The target is an AraC-type arabinose-binding/dimerisation domain-containing protein: MRMIPTPTRINAPGTPPKTIEEFIGLVNSGHRDISIARMVSPHGWSEPGQTPEFDEFTLVLKGTLTVETRTGTHKITAGQCLIAEKGEWVRYSTPDEGGAEYVAICVPAFTPATVHRDE

The starting binder is a nanobody, numbered sequentially along its chain: EVQLVESGGGVVQPGGSLRLSCAASGFTDNAYISYWYRQAAGIERELIARIFAGGFTEYVDSVKGRFTISRDNSENTMYLQMNSLRAEDTGLYYCAKLRITYFAPGKTIWGQGTLVTVSS

Co-folded model of the target and the binder:
Amino acid sequence: MRMIPTPTRINAPGTPPKTIEEFIGLVNSGHRDISIARMVSPHGWSEPGQTPEFDEFTLVLKGTLTVETRTGTHKITAGQCLIAEKGEWVRYSTPDEGGAEYVAICVPAFTPATVHRDE
Amino acid sequence: EVQLVESGGGVVQPGGSLRLSCAASGFTDNAYISYWYRQAAGIERELIARIFAGGFTEYVDSVKGRFTISRDNSENTMYLQMNSLRAEDTGLYYCAKLRITYFAPGKTIWGQGTLVTVSS
């Protein structure tokens, strides 16, 4: 058993900037099979779309996360969980007041090389 | 400006020990994976050890059990404790740090290297 006492804060795209704290993954712990990060996205945050090589599971803890897909736009609120399957295009934003706090779990672990963000 | 400066290299007999230091300056955060590499004459640099931002460590088989990577975050210094040194451990030892962002692939910062010679 190993405890992770602190995450690593990592810079990410999007405006205004969000907070990313990686607990498990390539940077903090060296895990490659999974990453787990807590995100705090402020009101008005958005980022480019992405077509990742990983599955992403997002549990929203507070506020509302807006998810655009090729078939529509979805709002995920506190207590709800999103599954974004590898190879599918998604775009995240927090346009609603209060922003959002959420946990993102990626399988395999997130890397900049596998996220495939739009240019 | 960001810099890495290695120190602690020298001449040591087989079976001996050395402790290398890697002093870091100019870094504004801790979102880095830190590494020790070595390079023998005529050979490409080889990774020997790494320490992740959260303190987890990994070693290649050839040094496992003999070398220990550690760090002191309060002094921005990483160490390599090398025990039971062998002639084949002779080479130029580099520290390196890979900056990780979720924007793009990271950029590696290299030190100048410190020479370790294991000879009788």
């Amino acid at each position: 058993m190993r405890m992770i006492p602190t995450p690593t804060r990592i810079n990410a795209p999007g405006t205004p900037p969000k907070t990313i704290e990686e607990f498990i993954g390539l940077v903090n712990s060296g895990h490659r099979d999974i990453s787990i990060a807590r995100m705090v996205s402020p009101h008005g945050w958005s980022e480019p779309g992405q077509t990742p090589e990983f599955d992403e599971f997002t549990l929203v803890l507070k506020g509302t996360l807006t998810v655009e897909t090729r078939t529509g736009t979805h709002k995920i609120t506190a207590g709800q969980c999103l599954i974004a399957e590898k190879g599918e295009w998604v775009r995240y934003s927090t346009p609603d007041e209060g922003g959002a706090e959420y946990v993102a779990i990626c399988v395999p672990a997130f890397t900049p090389a596998t996220v495939h963000r739009d240019e | 400006e960001v810099q890495l400066v290695e120190s602690g290299g020298g001449v040591v007999q087989p079976g001996g020990s050395l402790r290398l230091s890697c002093a870091a300056s100019g870094f504004t955060d801790n979102a880095y994976i830190s590494y020790w590499y070595r390079q023998a004459a005529g050979i490409e640099r080889e990774l020997i050890a790494r320490i992740f931002a959260g303190g987890f460590t990994e070693y290649v088989d050839s040094v496992k059990g003999r070398f220990t990577i550690s760090r002191d975050n309060s002094e921005n210094t990483m160490y390599l404790q090398m025990n039971s040194l062998r002639a084949e451990d002779t080479g130029l030892y580099y520290c390196a740090k890979l900056r990780i962002t979720y924007f793009a692939p990271g950029k590696t910062i290299w030190g100048q290297g410190t020479l370790v010679t294991v000879s009788s």

All structures and outcomes here are computed predictions, not laboratory measurements.

The first edit, p.Phe52Tyr, changes a binder CDR2 residue that rests on target Ser29 and Gly30. Predicted binding holds, and the starting design is kept. Tyr52 adds contact with target Val27 and a hydrogen bond to target Arg32, while binder Ile33 also reaches Val27. These additions bring no evident benefit.

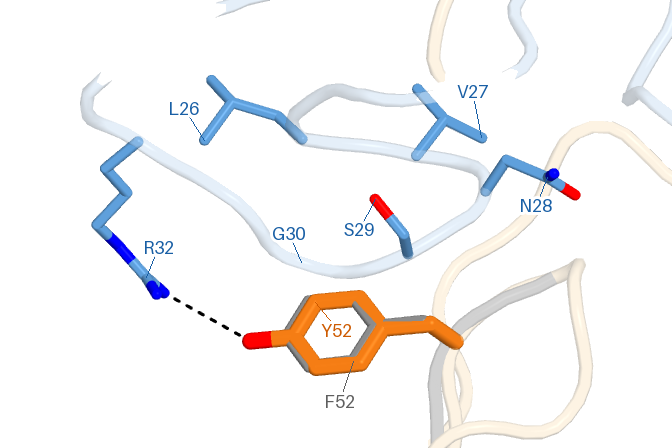
The p.Phe52Tyr site, with the old side chain gray, the new one orange and target residues, including Val27, Ser29, Gly30 and Arg32, blue. These views use one predicted model apiece and draw its polar contacts as dashes; the description keeps to bonds found in a majority of the models.

In CDR3, p.Phe103Pro replaces a ring lying against target Asn11, Ala12 and Pro13. This variant is predicted to bind the target worse. Pro103 makes no lasting contact, and neighbouring binder Tyr102 loses its backbone hydrogen bonds with target Asn11 and Arg117. Proline probably both removes useful surface and distorts the loop.

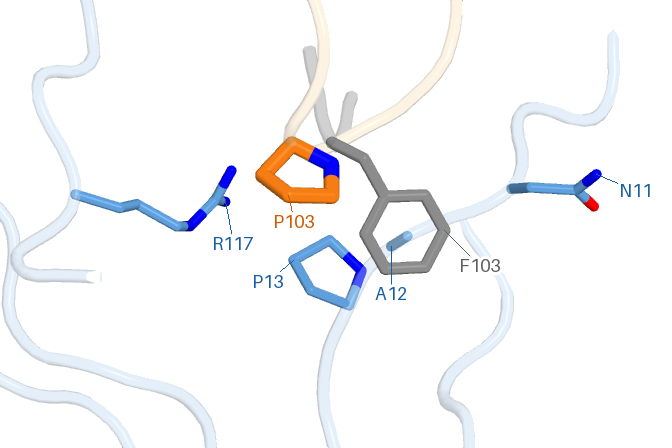
The p.Phe103Pro site with target Asn11, Ala12, Pro13 and Arg117.

The edit p.Ala53Ser alters a CDR2 residue that touches target Thr8 and Val27 and shares a backbone hydrogen bond with the latter. The variant shows essentially unchanged predicted binding. Ser53 keeps these contacts and adds a hydrogen bond to Thr8, which may only repay the cost of taking its hydroxyl out of water.

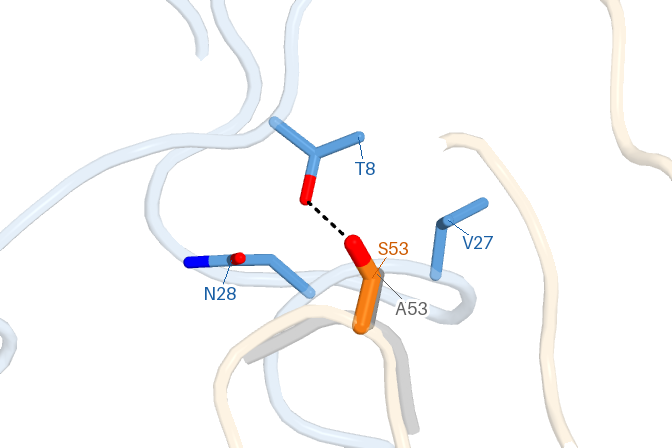
The p.Ala53Ser site with target Thr8, Val27 and Asn28.

With p.Phe103Trp, the CDR3 ring on target Asn11, Ala12 and Pro13 grows larger. Predicted binding improves, and this becomes the best design so far, on which subsequent variants are built. Trp103 lies against target Pro13, Pro48 and Arg117 and hydrogen-bonds to the Pro13 backbone. Binder Ile100 also gains contact with target Pro112, and binder Tyr102 with target Glu47. The indole likely helps by offering a broader face and an NH donor that phenylalanine lacks.

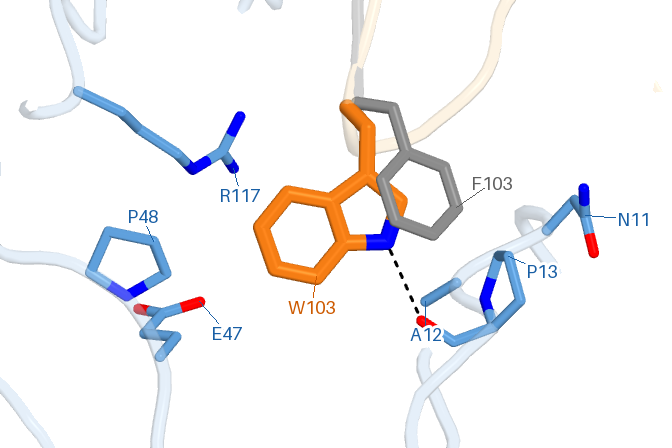
The p.Phe103Trp site with target Pro13, Glu47, Pro48 and Arg117.

The edit p.Phe52Gln puts an amide in place of the ring on target Ser29 and Gly30. The variant is expected to bind about as well as the best design so far and is not carried forward. Gln52 keeps both contacts and hydrogen-bonds to the backbone of target Leu26 and Val27, but binder Glu58 loses its salt bridge with target Arg32. Gain and loss may cancel.

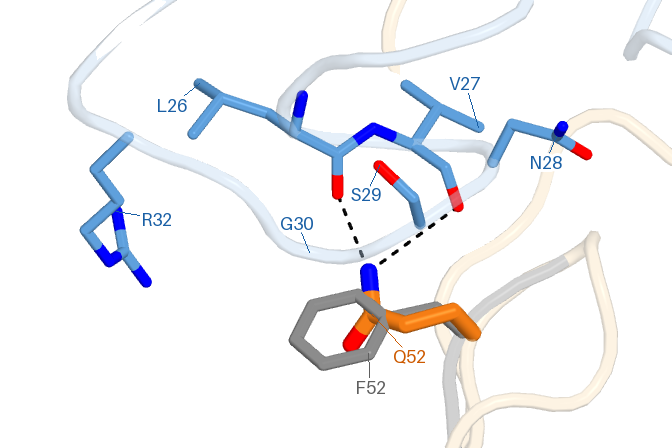
The p.Phe52Gln site with target Leu26, Val27, Ser29, Gly30 and Arg32.

Also in CDR2, p.Phe56His changes a ring that contacts target Arg2, Ile4 and Ser29. The variant shows little change in computed binding. His56 touches only Arg2, suggesting that the other two contacts are dispensable with this smaller, more polar ring.

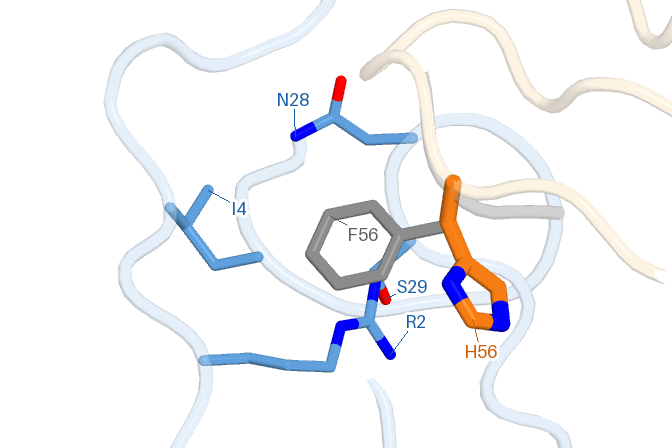
The p.Phe56His site with target Arg2, Ile4, Asn28 and Ser29.

In CDR1, p.Tyr32Lys replaces a residue that only grazes target Val27. Predicted binding worsens. Lys32 has no stable target contact, and three CDR3 interactions disappear: Ile100 against target Pro112, Tyr102 against target Glu47, and the Trp103 hydrogen bond to target Pro13. The tyrosine may therefore act indirectly, by supporting CDR3.

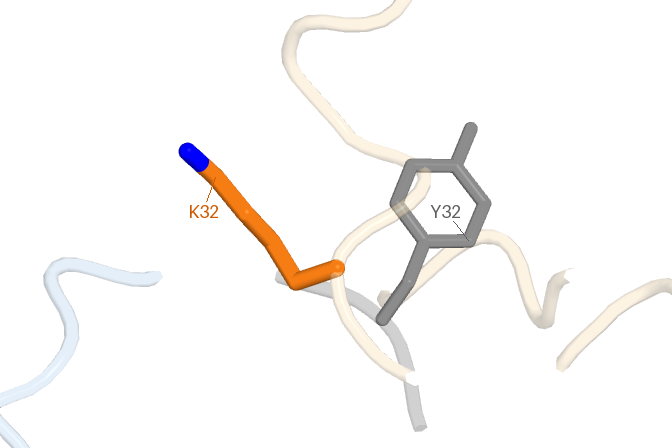
The p.Tyr32Lys site, with no target residue near enough to draw.

The edit p.Tyr102Trp alters a CDR3 residue nestled against target Ala12, Ile20, Glu47, Phe110 and Arg117. The tyrosine also hydrogen-bonds to target Lys18 and Glu47 and, through its backbone, to Asn11 and Arg117. This variant is predicted to bind worse. Trp102 keeps the backbone bonds and reaches target Met39, but loses the bonds to Lys18 and Glu47. Extra hydrophobic surface apparently cannot replace them.

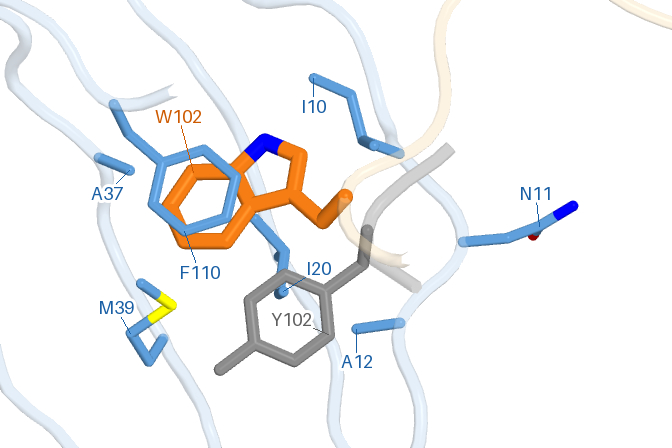
The p.Tyr102Trp site with target Asn11, Ala12, Ile20, Met39 and Phe110.

With p.Tyr32Trp, a larger aromatic replaces the CDR1 tyrosine that brushes target Val27. The variant shows about the same predicted binding. Trp32 makes no persistent target contact either, so the contrast with lysine suggests that an aromatic ring here serves the binder's own structure.

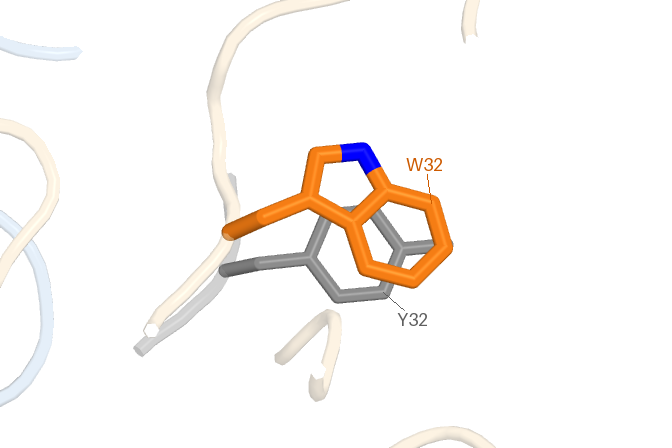
The p.Tyr32Trp site, with no target residue within drawing range.

The edit p.Arg99Thr removes a CDR3 charge in marginal contact with target Asn11. Modelled binding holds. Thr99 does not engage the target, and the arginine seems to contribute little to the interface.

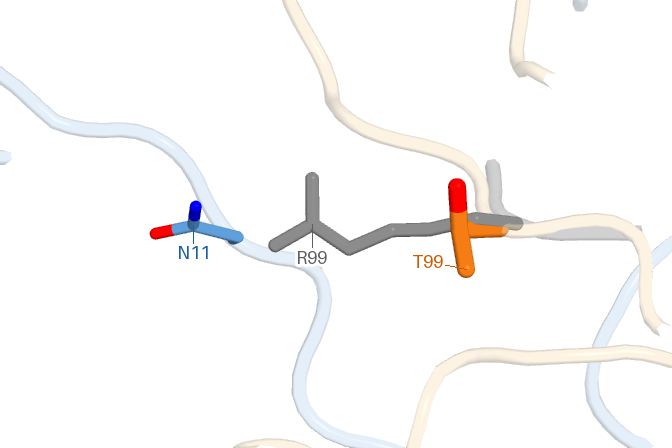
The p.Arg99Thr site with target Asn11.

The edit p.Tyr102Glu substitutes an acid for the ring that lies on target Ile20 and Phe110 and bonds to Lys18 and Glu47. The variant is expected to bind worse. Glu102 forms a salt bridge with target Arg117 but loses both side-chain hydrogen bonds and sits near the like charge of Glu47. Binder Trp103 also loses its bond to target Pro13 and its contact with Arg117. Repulsion and these losses probably outweigh the new ion pair.

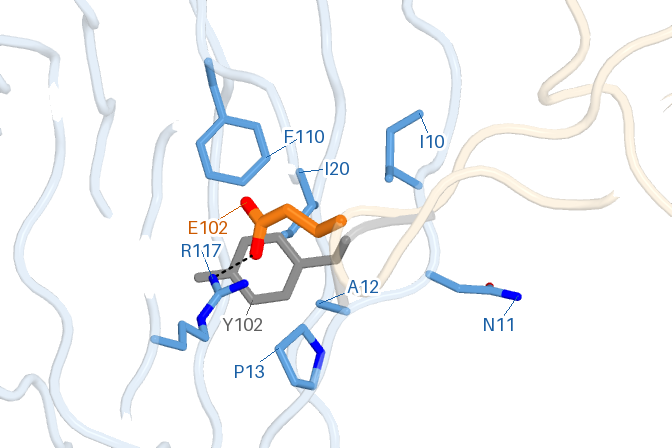
The p.Tyr102Glu site with target Asn11, Ala12, Ile20, Phe110 and Arg117.

Back in CDR2, p.Phe52Trp enlarges the ring over target Ser29 and Gly30. The variant shows poorer predicted binding. Trp52 adds contact with target Val27, while the salt bridge from binder Glu58 to target Arg32 is lost. Glutamine loses that bridge without a net penalty, so the difference may lie in tryptophan's bulk or its lack of compensating hydrogen bonds.

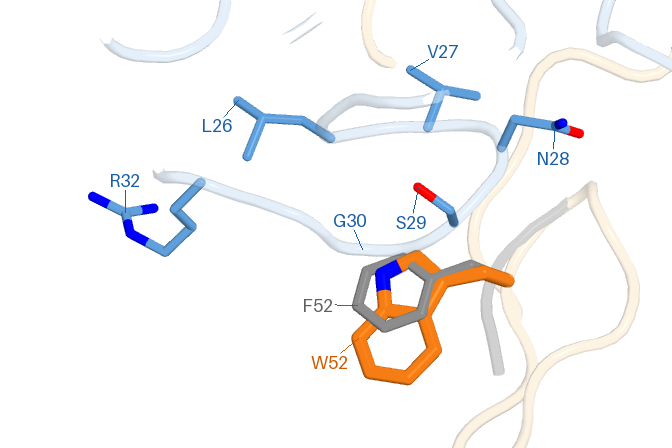
The p.Phe52Trp site with target Val27, Ser29, Gly30 and Arg32.

The edit p.Phe52Leu exchanges the same ring on target Ser29 and Gly30 for a branched aliphatic chain. Predicted binding worsens sharply, and the binder cannot be placed reliably, leaving no contacts to explain the result. One possibility is that a modestly sized flat group, whether ring or amide, fits this loop better.

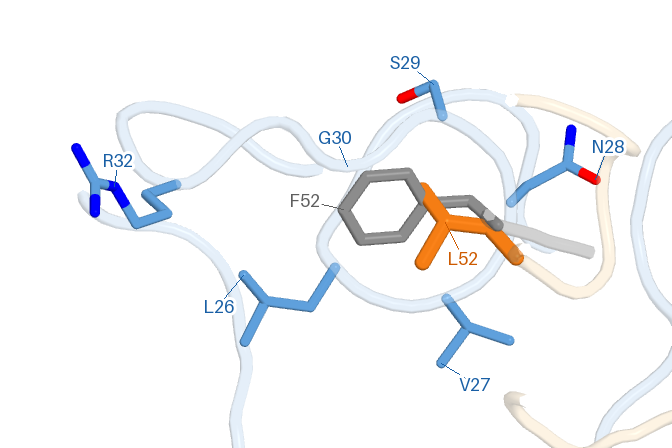
The p.Phe52Leu site with target Val27, Ser29, Gly30 and Arg32.

The edit p.Arg50Ser replaces a CDR2 arginine lying close to target Arg32. This variant is predicted to bind better and becomes the best design so far, carrying Ser50 forward alongside Trp103. Ser50 has no sustained target contact, so the gain most likely comes from relieving repulsion between two positive charges.

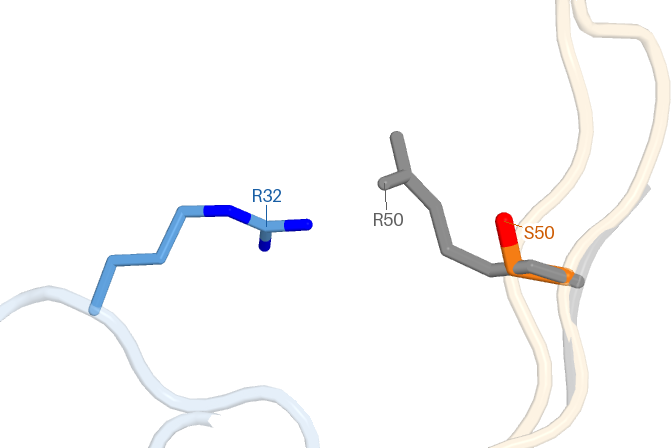
The p.Arg50Ser site with target Arg32.

The edit p.Tyr102Phe deletes the hydroxyl that bonds to target Lys18 and Glu47. The variant shows far poorer predicted binding. Phe102 retains the backbone bonds and most of the packing, but neither of those polar links. All three replacements at this position lose them and fare worse, which points to the hydroxyl as a key feature.

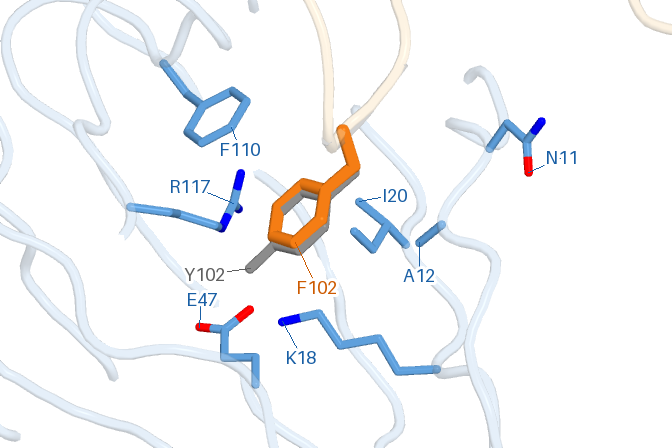
The p.Tyr102Phe site with target Lys18, Ile20, Glu47, Phe110 and Arg117.

The edit p.Phe56Tyr adds a hydroxyl to the CDR2 ring against target Arg2, Ile4 and Ser29. Computed binding worsens. Tyr56 keeps Arg2 and Ser29 and loses Ile4. Histidine also loses Ile4 without harm, so the contacts do not explain the decline.

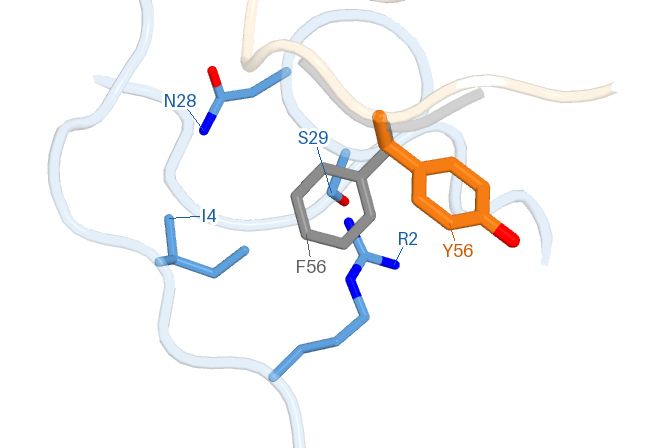
The p.Phe56Tyr site with target Arg2, Ile4, Asn28 and Ser29.

In CDR1, p.Ile33Trp enlarges a side chain that sits against target Leu26 and Val27 in the best design so far. The variant is predicted to bind much worse, and no dependable bound arrangement emerges. The indole is plausibly too large for the space beside this hydrophobic patch.

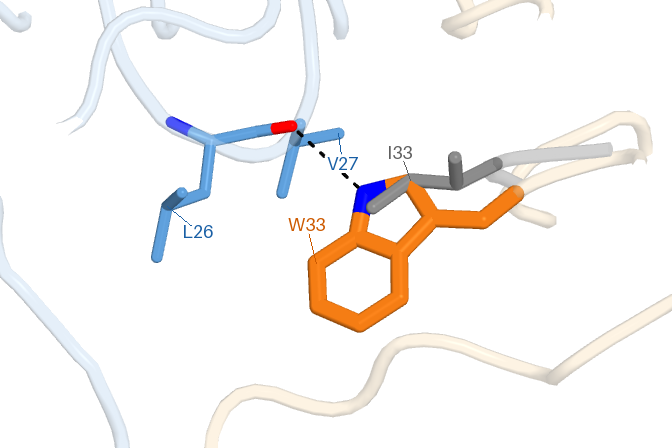
The p.Ile33Trp site with target Leu26 and Val27.

The edit p.Gly54His adds a side chain to a CDR2 residue whose backbone hydrogen-bonds with target Asn28. The variant shows much poorer predicted binding. His54 touches Asn28, but the hydrogen bonds are gone. Glycine probably permits a backbone shape or closeness of approach that histidine cannot match.

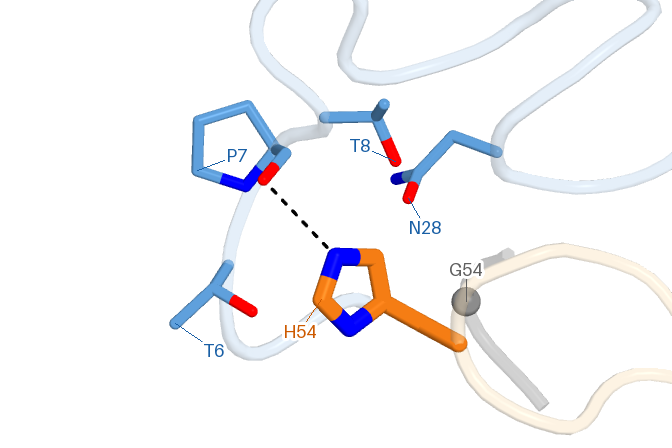
The p.Gly54His site with target Thr6, Pro7, Thr8 and Asn28.

The best design overall is p.Arg50Ser/p.Phe103Trp, which is predicted to bind better than the starting nanobody, with moderate confidence in its modelled interface. Its sequence is: EVQLVESGGGVVQPGGSLRLSCAASGFTDNAYISYWYRQAAGIERELIASIFAGGFTEYVDSVKGRFTISRDNSENTMYLQMNSLRAEDTGLYYCAKLRITYWAPGKTIWGQGTLVTVSS

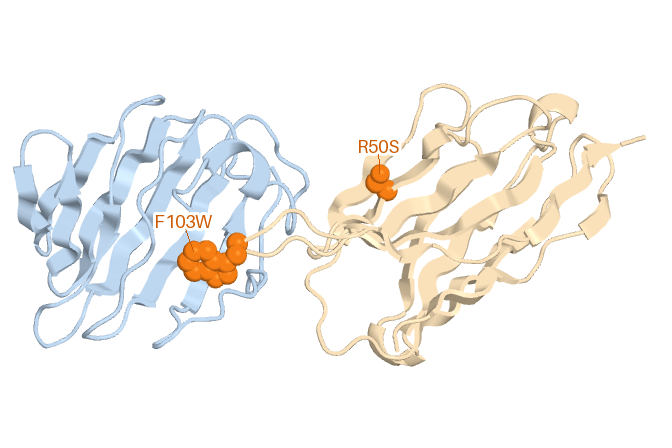
The whole final complex, with the target pale blue, the binder pale orange and the side chains changed by p.Arg50Ser/p.Phe103Trp as orange spheres.

For this target, the predictions favor an interface carried by CDR3 and CDR2. Binder position 102 calls for tyrosine, with its ring on target Ile20 and Phe110 and its hydroxyl bonded to target Lys18 and Glu47. Binder position 103 does best with tryptophan, against target Pro13, Pro48 and Arg117. In CDR2, they favor glycine at 54 for backbone bonding to target Asn28, and a small neutral residue such as serine at 50, near target Arg32. Binder position 52 accepts phenylalanine, tyrosine or glutamine, 53 alanine or serine, and 56 phenylalanine or histidine. In CDR1, they favor keeping isoleucine at 33 and an aromatic at 32.

On the binder, the predictions argue against positive charge at 32 or 50, tryptophan at 33 or 52, leucine at 52, histidine at 54, tyrosine at 56, proline at 103 and replacement of Tyr102. An added contact alone does not ensure better predicted binding, whereas removing a like charge can help without adding any.